# Substitutions in a nanobody designed against the mono-oxygenase ydhR

The starting design is a 124-residue nanobody (VHH) modelled with its CDR3 loop lying along a strand of the target, the mono-oxygenase ydhR from Actinomycetes.

Target sequence: MYLQFVLWDLSKSDVSVEDLRGYLRDYAVEAYSRLPGMRLKMWFANPERQVWGAVYLWDGAEYMDGPARVSRAVRLIGYPPTSVSVFEVEAVAEGDSAYENLTALGRAFT

Starting design: QVQLVESVGGLVQPGDSLRLSCAASGPTSSIVLMAWFRQVPGKEREFVSHITRDGSTDYADSVEGRFTISRDSAKRTVYLQMNTLAPEDTAAYYCAAYVLTYSTFYNKRFEMSWGQGTLVTVSS

Co-folded model of the target and the binder:
């Protein structure tokens, strides 16, 4: 099981974090939800630092090229990510959350 | 270290065409994508077009249908054919290369290399 971080420097793009929130609402959350072997994806941002990113939890390495089939991020931002980092998952704990599921959470849905 | 050298731009009339070129040197096999950006004085640099290593192209909405990005057979020079130029196309045009500087299973790092920029002026 693998954790994958993808980071984008938005400083040279004409696309803002707010524009990318629209992309999440209108397309990406649904499109990525159908990828095989993707247990979870979270998008994150720091608008002041102009950083956009995501973290994936993959069942195995064979699934990790699946985003190429659905992603529009390179087209929207105008260039590929700054970095891609992969970690092996050593352990997982599932805690007692007030949320039954994570769907519709995050800044793009408020 | 990848280095980029753009062609000389120019002063043209509305409706004219102009072709820019950008020659890459150094470790060009590390280039993932080449792009054109432009900057109007006082504004932020904006995306114009890119071409990926496998030949896929994309364009900003403001230039689609008028501008064409292409690459020579050796993949060391990219071109921007600019047709139907208008005064709003006046800008400094920058060639950029997106370079894979480090690649293992666990980590990939990318950097942008930039050309010096070349001025295109479309008279009003």
């Amino acid at each position: 099981m693998y954790l994958q971080f993808v980071l984008w420097d938005l400083s040279k793009s004409d696309v803002s974090v707010e524009d990318l929130r629209g992309y999440l609402r209108d397309y990406a959350v649904e499109a990525y939800s159908r990828l095989p072997g993707m247990r979870l994806k979270m998008w994150f941002a720091n608008p002041e630092r102009q950083v956009w990113g995501a973290v994936y939890l993959w069942d195995g390495a064979e699934y990790m090229d699946g985003p190429a089939r659905v992603s529009r991020a390179v087209r929207l931002i105008g260039y590929p990510p700054t970095s891609v980092s992969v970690f092996e998952v050593e352990a997982v704990a599932e805690g007692d959350s007030a949320y039954e599921n994570l769907t519709a959470l995050g800044r793009a849905f408020t | 270290q990848v280095q980029l050298v753009e062609s000389v731009g120019g002063l043209v009339q509305p409706g004219d065409s102009l072709r820019l070129s950008c020659a890459a040197s150094g470790p060009t096999s590390s280039i993932v994508l080449m792009a054109w950006f432009r900057q109007v004085p006082g504004k932020e640099r904006e995306f114009v077009s890119h071409i990926t290593r496998d030949g896929s192209t994309d364009y900003a909405d403001s230039v689609e249908g008028r501008f064409t990005i292409s690459r020579d057979s050796a993949k060391r020079t990219v071109y921007l054919q600019m047709n139907t130029l208008a005064p709003e196309d006046t800008a400094a045009y920058y060639c950029a290369a997106y370079v894979l500087t480090y690649s293992t299973f666990y980590n990939k790092r990318f950097e942008m290399s930039w050309g010096q920029g070349t001025l295109v002026t479309v008279s009003s």

Numbering is sequential along each chain, not by an antibody scheme. All structures and effects described here come from computational prediction, not measurement.

In CDR3, the backbones of binder Y106, K108 and F110 hydrogen-bond to those of target V86, V84 and T82, respectively. At one end of this pairing, binder F105 rests against target Y2, A61 and V86. At the other, binder L33, F37, F47 and Y98 gather around the target loop carrying G78, Y79 and P80, while binder D58 forms a salt bridge with target R75.

Each trial is compared with the baseline, the best design up to that point.

## 1. Y98R and Y106F

With Y98R and Y106F together, predicted affinity falls sharply. In the baseline, binder Y98 lies against target Y79 and P80 and hydrogen-bonds to the nearby backbone, while binder Y106 hydrogen-bonds to target E88. Arginine replaces one ring with a flexible, charged chain, and phenylalanine removes the other's hydroxyl. The variant cannot be placed reliably, and either substitution could be responsible.

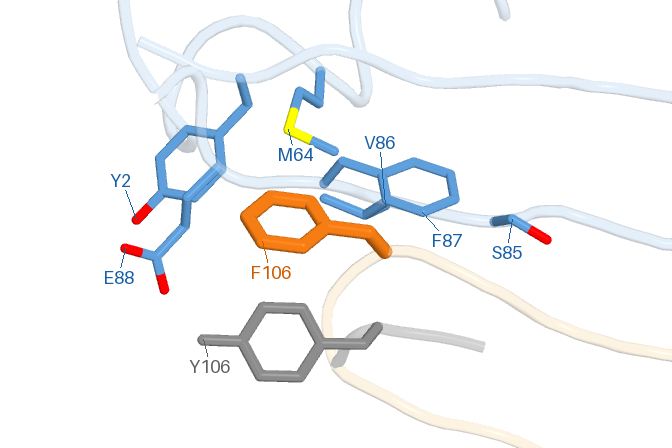
Y106F overlaid on the earlier pose, with the old side chain gray, the new one orange and target residues, including Y2, V86 and E88, blue. Only one of the repeated predictions is pictured each time, with dashes for its possible hydrogen bonds; the text counts only contacts that most of the models share.

## 2. M112W

M112W makes predicted binding much stronger and enters the baseline. The methionine, in CDR3, has no consistent partner, whereas tryptophan reaches target K12 and Y79. Its broad ring probably suits both the hydrocarbon part of the lysine and the aromatic tyrosine.

The surroundings also shift. Binder V32 meets target P80 in place of binder L33, binder F37 gains target K12, and binder F47 moves from target G78 to D14. Binder E46 no longer sits near the similarly charged target D14, which may add to the benefit.

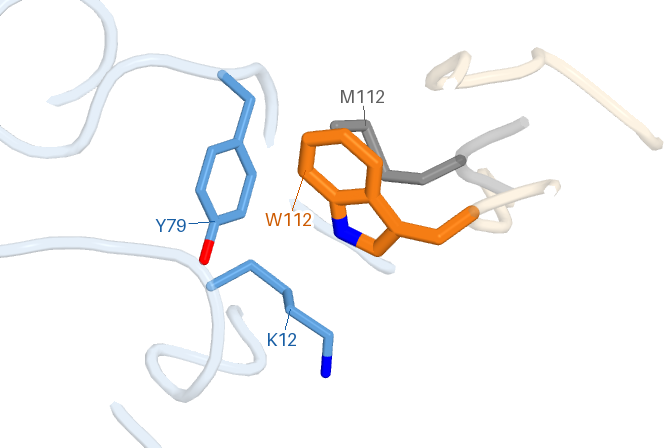
M112W beside target K12 and Y79.

## 3. W112Q

Predicted affinity drops steeply with W112Q, so tryptophan stays. Glutamine does not maintain the contacts with target K12 and Y79, and binder Y98 loses its hydrogen bonds to the backbone of target P80 and T82. Binder L33, F47 and H50 return to their starting partners without compensating. Since neither methionine nor glutamine engages the target here, a large ring seems important, perhaps also for holding Y98 in position.

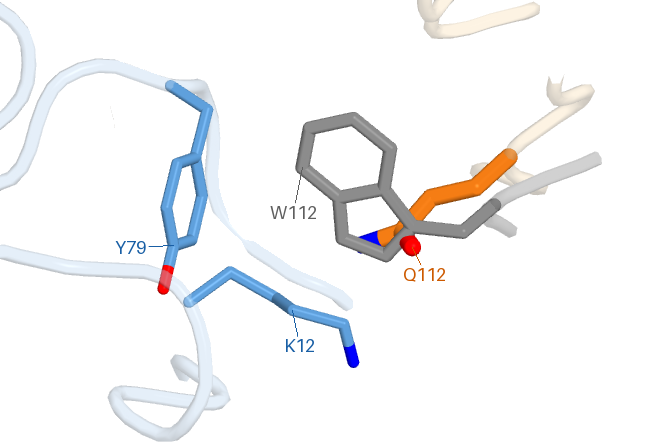
W112Q with target K12 and Y79.

## 4. K108S and F110M

The pair K108S and F110M is expected to hurt binding badly and is not kept. Both original residues pair with the target strand through their backbones, and the F110 ring also touches target P80. Serine and methionine could in principle make the same backbone bonds, but the variant has no dependable modelled position. Lost ring packing or a change in CDR3 shape might explain this.

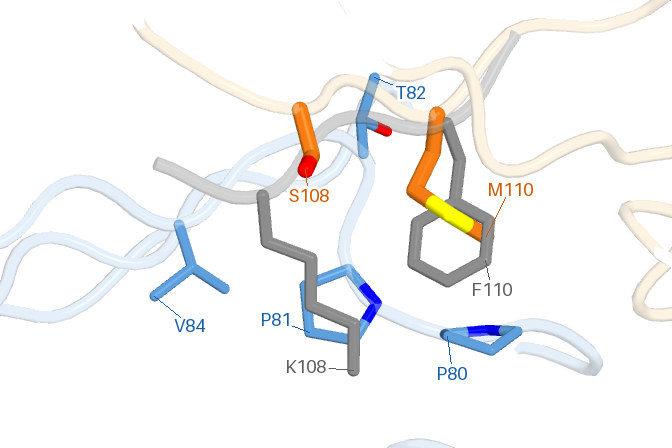
F110M and K108S superimposed on the earlier pose, near target P80, P81, T82 and V84.

## 5. Y98M

Y98M gives much weaker predicted binding, and the baseline stands. Methionine still lies against target Y79 and P80 but loses the tyrosine's hydrogen bonds to the backbone of target P80 and T82. New hydrogen bonds appear elsewhere, from binder H50 to the target G78 backbone and from binder R109 to target S85, without making up the loss. Nonpolar contact alone appears insufficient at position 98.

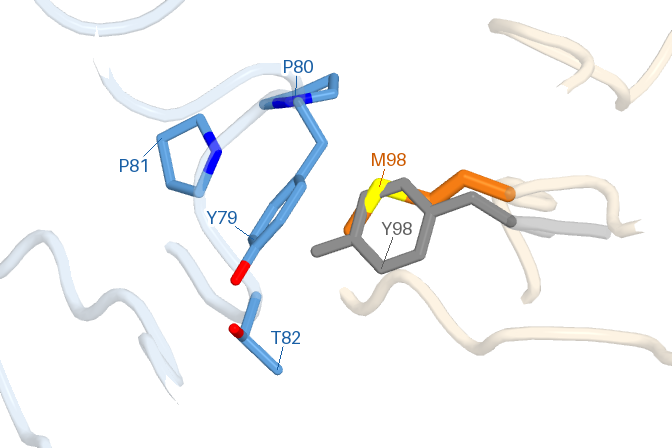
Y98M beside target Y79, P80, P81 and T82.

## 6. Y98F and F110H

When Y98F is combined with F110H, predicted affinity falls far below the baseline. Both original rings touch target P80. Phenylalanine at 98 lacks the hydrogen-bonding hydroxyl, and histidine at 110 offers the proline a smaller, more polar ring. No trustworthy arrangement of the complex emerges, and this trial cannot divide the loss between the substitutions.

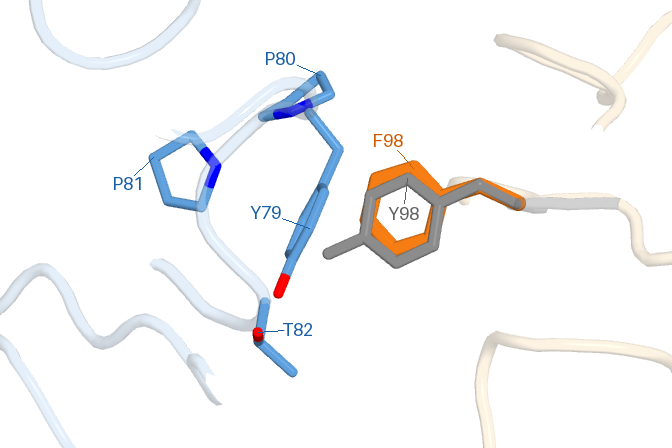
Y98F laid onto the earlier pose, with target Y79, P80, P81 and T82.

## 7. K108F and W112I

Together, K108F and W112I greatly weaken predicted binding. In the baseline, binder K108 pairs with the backbone of target V84, and binder W112 covers target K12 and Y79. The variant's placement is too uncertain to assign new contacts. A cost from losing the tryptophan would agree with trial 3, but the bulky phenylalanine at 108 may also contribute.

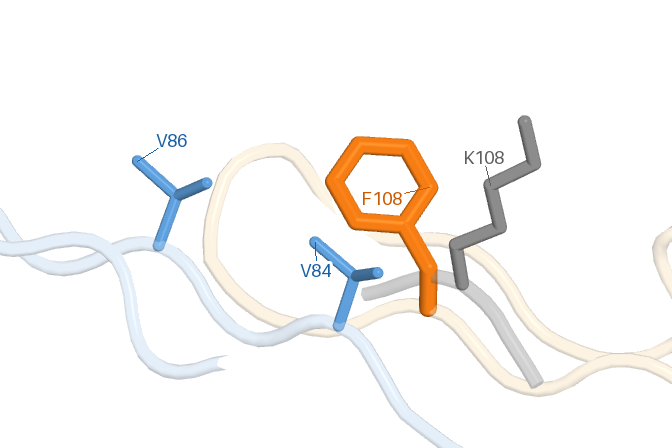
K108F near target V84 and V86.

## 8. H50Q and R109Q

H50Q with R109Q leaves predicted affinity about the same, and the pair is not adopted. In CDR2, binder position 50 exchanges packing against target G78 for a hydrogen bond to its backbone. Glutamine at 109 touches target S83 just as arginine does. The positive charge at 109 therefore looks dispensable, although opposing effects of the substitutions could cancel.

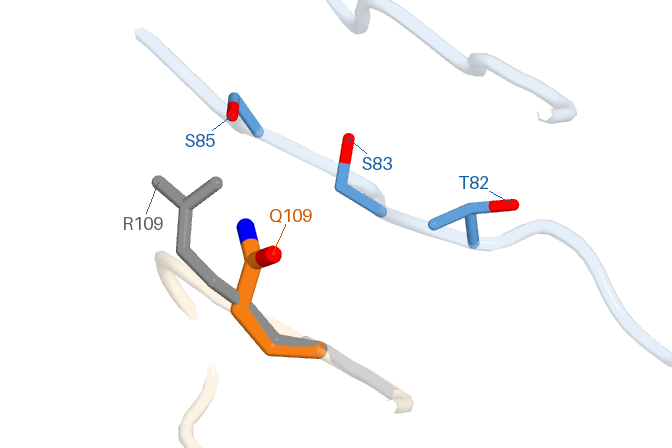
R109Q alongside target T82, S83 and S85.

## 9. Y98W

Predicted binding is far weaker with Y98W, so tyrosine is retained. Tyrosine fits against target Y79 and P80 while bonding to the target backbone, whereas the tryptophan variant settles into no reliable position. Tryptophan is aromatic and can donate a hydrogen bond, but it is wider and its donor points in a different direction. The site probably requires a particular geometry as well as suitable chemistry.

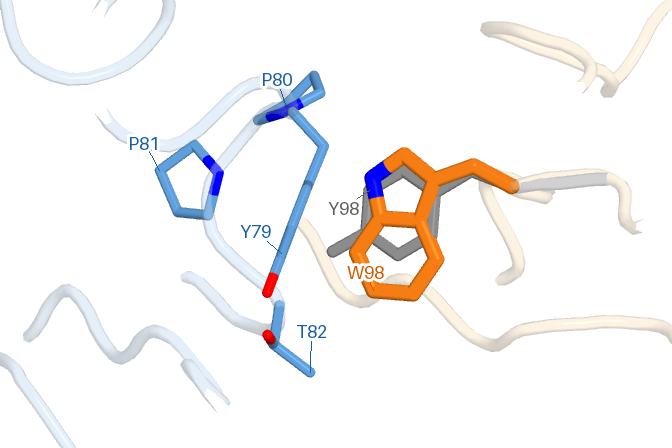
Y98W overlaid on the earlier pose beside target Y79, P80, P81 and T82.

## 10. Y106W and R109Q

With Y106W and R109Q, predicted affinity rises, and both join the baseline. Tryptophan at 106 keeps the backbone pairing and packing with target V86, gives up the hydrogen bond to target E88, and adds contact with target Y2 and F87. Binder Q109 remains against target S83. Nearby, binder F105 reaches target M64, and binder N107 gains a hydrogen bond to target S85.

Broader aromatic packing at 106 is a plausible explanation, given the neutral result when R109Q accompanies H50Q. Neither substitution is tested alone, however, so the gain belongs to the pair.

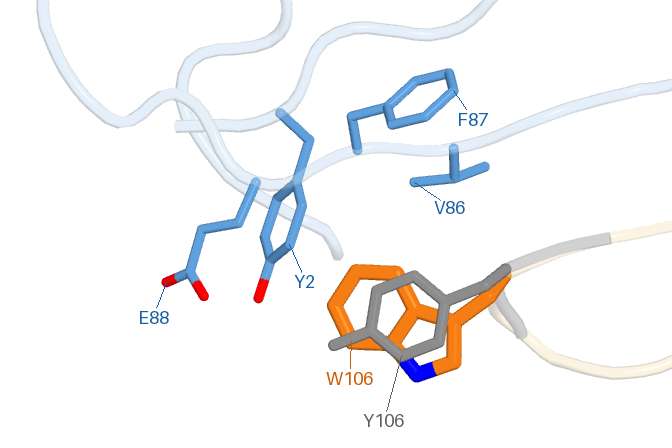
Y106W among target Y2, V86, F87 and E88.

## 11. T101V

T101V makes no appreciable difference to predicted binding and is not carried forward. Valine is similar in size to threonine, with a methyl group in place of the hydroxyl. Neither makes lasting contact with the target from this CDR3 position, which probably explains the tolerance.

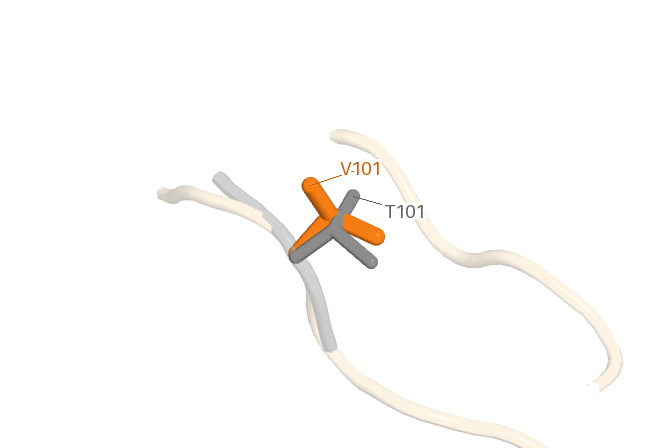
T101V, with no target residue close enough to be drawn.

## 12. Y98F

On its own, Y98F lowers predicted affinity, and the baseline is unchanged. The ring still rests on target Y79 and P80, but the hydrogen bonds to the backbone of target P80 and T82 disappear. A potentially repulsive approach between binder D58 and target D14 also goes, without rescuing the variant. Because the side chains differ only by a hydroxyl, this is the most direct evidence that the group matters. The loss is milder than with methionine, suggesting that the ring contributes too, although the baselines differ.

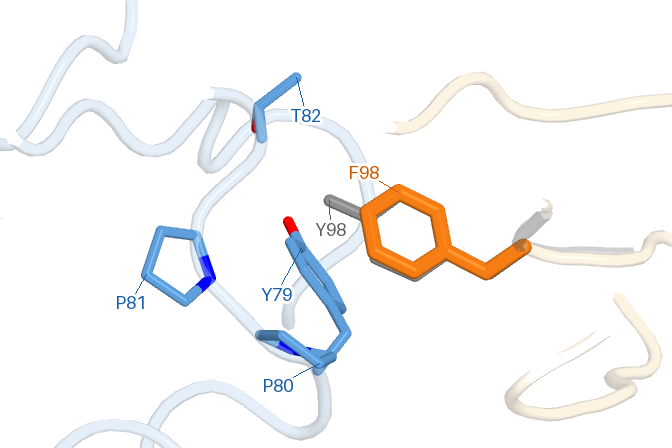
Y98F next to target Y79, P80, P81 and T82.

## 13. N107K

Predicted affinity holds roughly level with N107K, so asparagine stays. Lysine preserves a hydrogen bond to target S85 and adds packing against it, while binder Q109 loses touch with target S83. These changes may offset one another, and either polar side chain appears adequate.

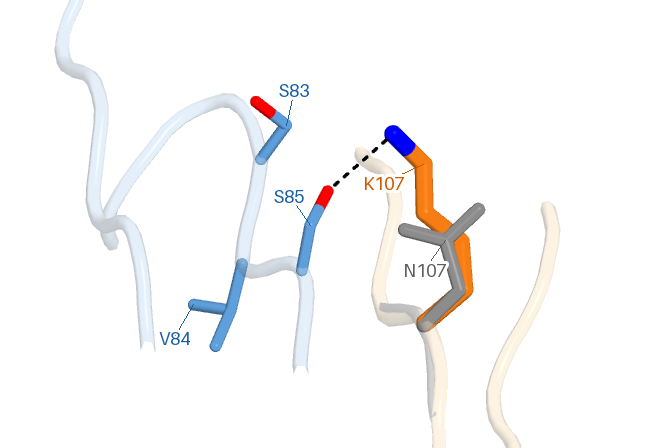
N107K alongside target S83, V84 and S85.

## 14. F105Y

F105Y is expected to hurt binding and is not kept. Phenylalanine nestles among target Y2, A61, M64 and V86, whereas tyrosine only grazes Y2, A61 and V86 and no longer meets M64. This largely nonpolar patch probably accommodates the added hydroxyl poorly, since the group needs both room and a hydrogen-bonding partner.

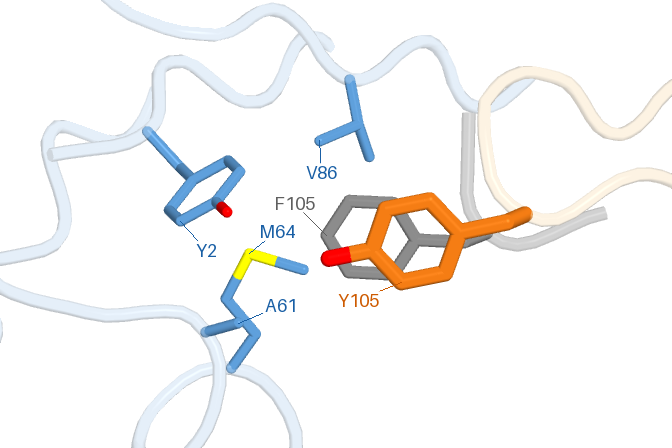
F105Y with target Y2, A61, M64 and V86.

## 15. L33E and F105A

Combining L33E and F105A makes predicted binding much weaker than the baseline's. Before the change, binder L33 in CDR1 touches target Y79, and binder F105 occupies the nonpolar patch around target A61 and V86. Glutamate introduces charge at a packing position, while alanine removes the ring altogether. Either could be disruptive, but the modelled complex is too uncertain to show how.

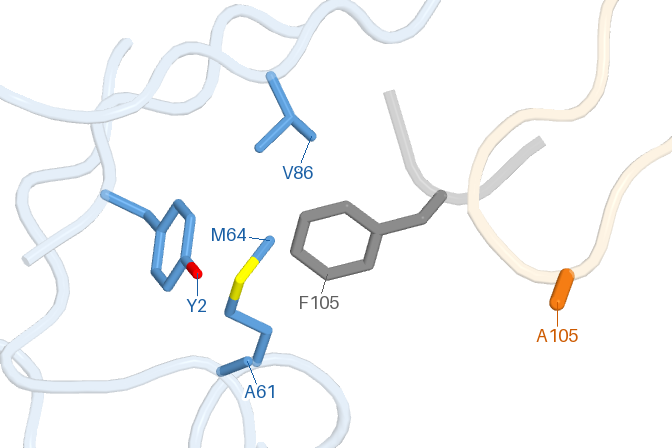
F105A superimposed on the earlier pose, near target Y2, A61, M64 and V86.

## 16. Y98Q

Y98Q causes a large fall in predicted affinity and is not adopted. Glutamine still touches target P80 and hydrogen-bonds to its backbone, but it loses the packing with target Y79 and the bond to target T82. Binder Q109 also leaves target S83, and binder D58 is no longer close to target D14. A flexible polar side chain seems to reproduce only part of what tyrosine does.

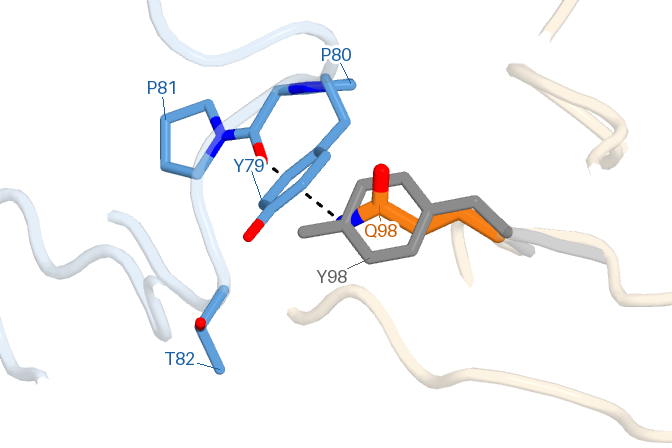
Y98Q beside target Y79, P80, P81 and T82.

## The resulting design

The best design is that of trial 10, carrying Y106W, R109Q and M112W. Its predicted binding is much stronger than the starting design's, and its interface is modelled with moderate confidence.

Final sequence: QVQLVESVGGLVQPGDSLRLSCAASGPTSSIVLMAWFRQVPGKEREFVSHITRDGSTDYADSVEGRFTISRDSAKRTVYLQMNTLAPEDTAAYYCAAYVLTYSTFWNKQFEWSWGQGTLVTVSS

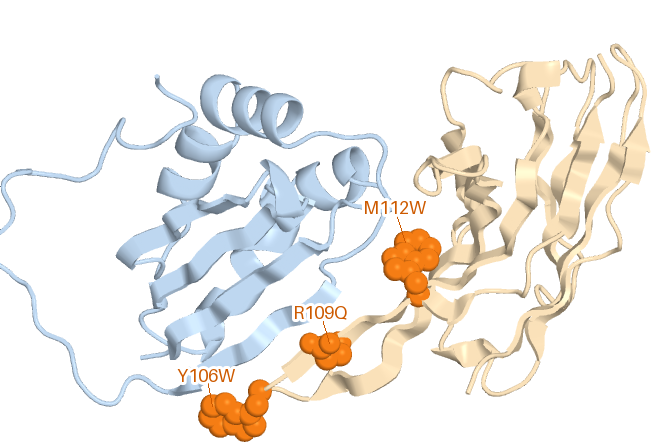
The whole final complex, with the target pale blue, the binder pale orange and the side chains that differ from the start shown as orange spheres.

## What the predictions favor

The predictions favor a CDR3 that pairs its backbone with the target strand at T82, V84 and V86, with aromatic side chains at both ends. At one end, binder position 98 does best with tyrosine, whose ring meets target Y79 and P80 while its hydroxyl reaches the target backbone. Phenylalanine, methionine, glutamine and tryptophan all lower predicted affinity there. Binder position 112 favors tryptophan against target K12 and Y79, over methionine or glutamine.

At the other end, binder position 105 favors phenylalanine, without an added hydroxyl, against target Y2, A61, M64 and V86. Tryptophan at binder 106, which meets target Y2, V86 and F87, is favored in combination with glutamine at 109.

Binder positions 101 and 107 tolerate the substitutions tried, as do 50 and 109 when changed together. Substitutions at binder L33, K108 and F110 occur only in unfavorable pairs, so keeping those residues is a precaution. The changes most clearly to avoid are removing the large ring at 112, making 105 more polar, and giving up either the ring or the hydroxyl at 98.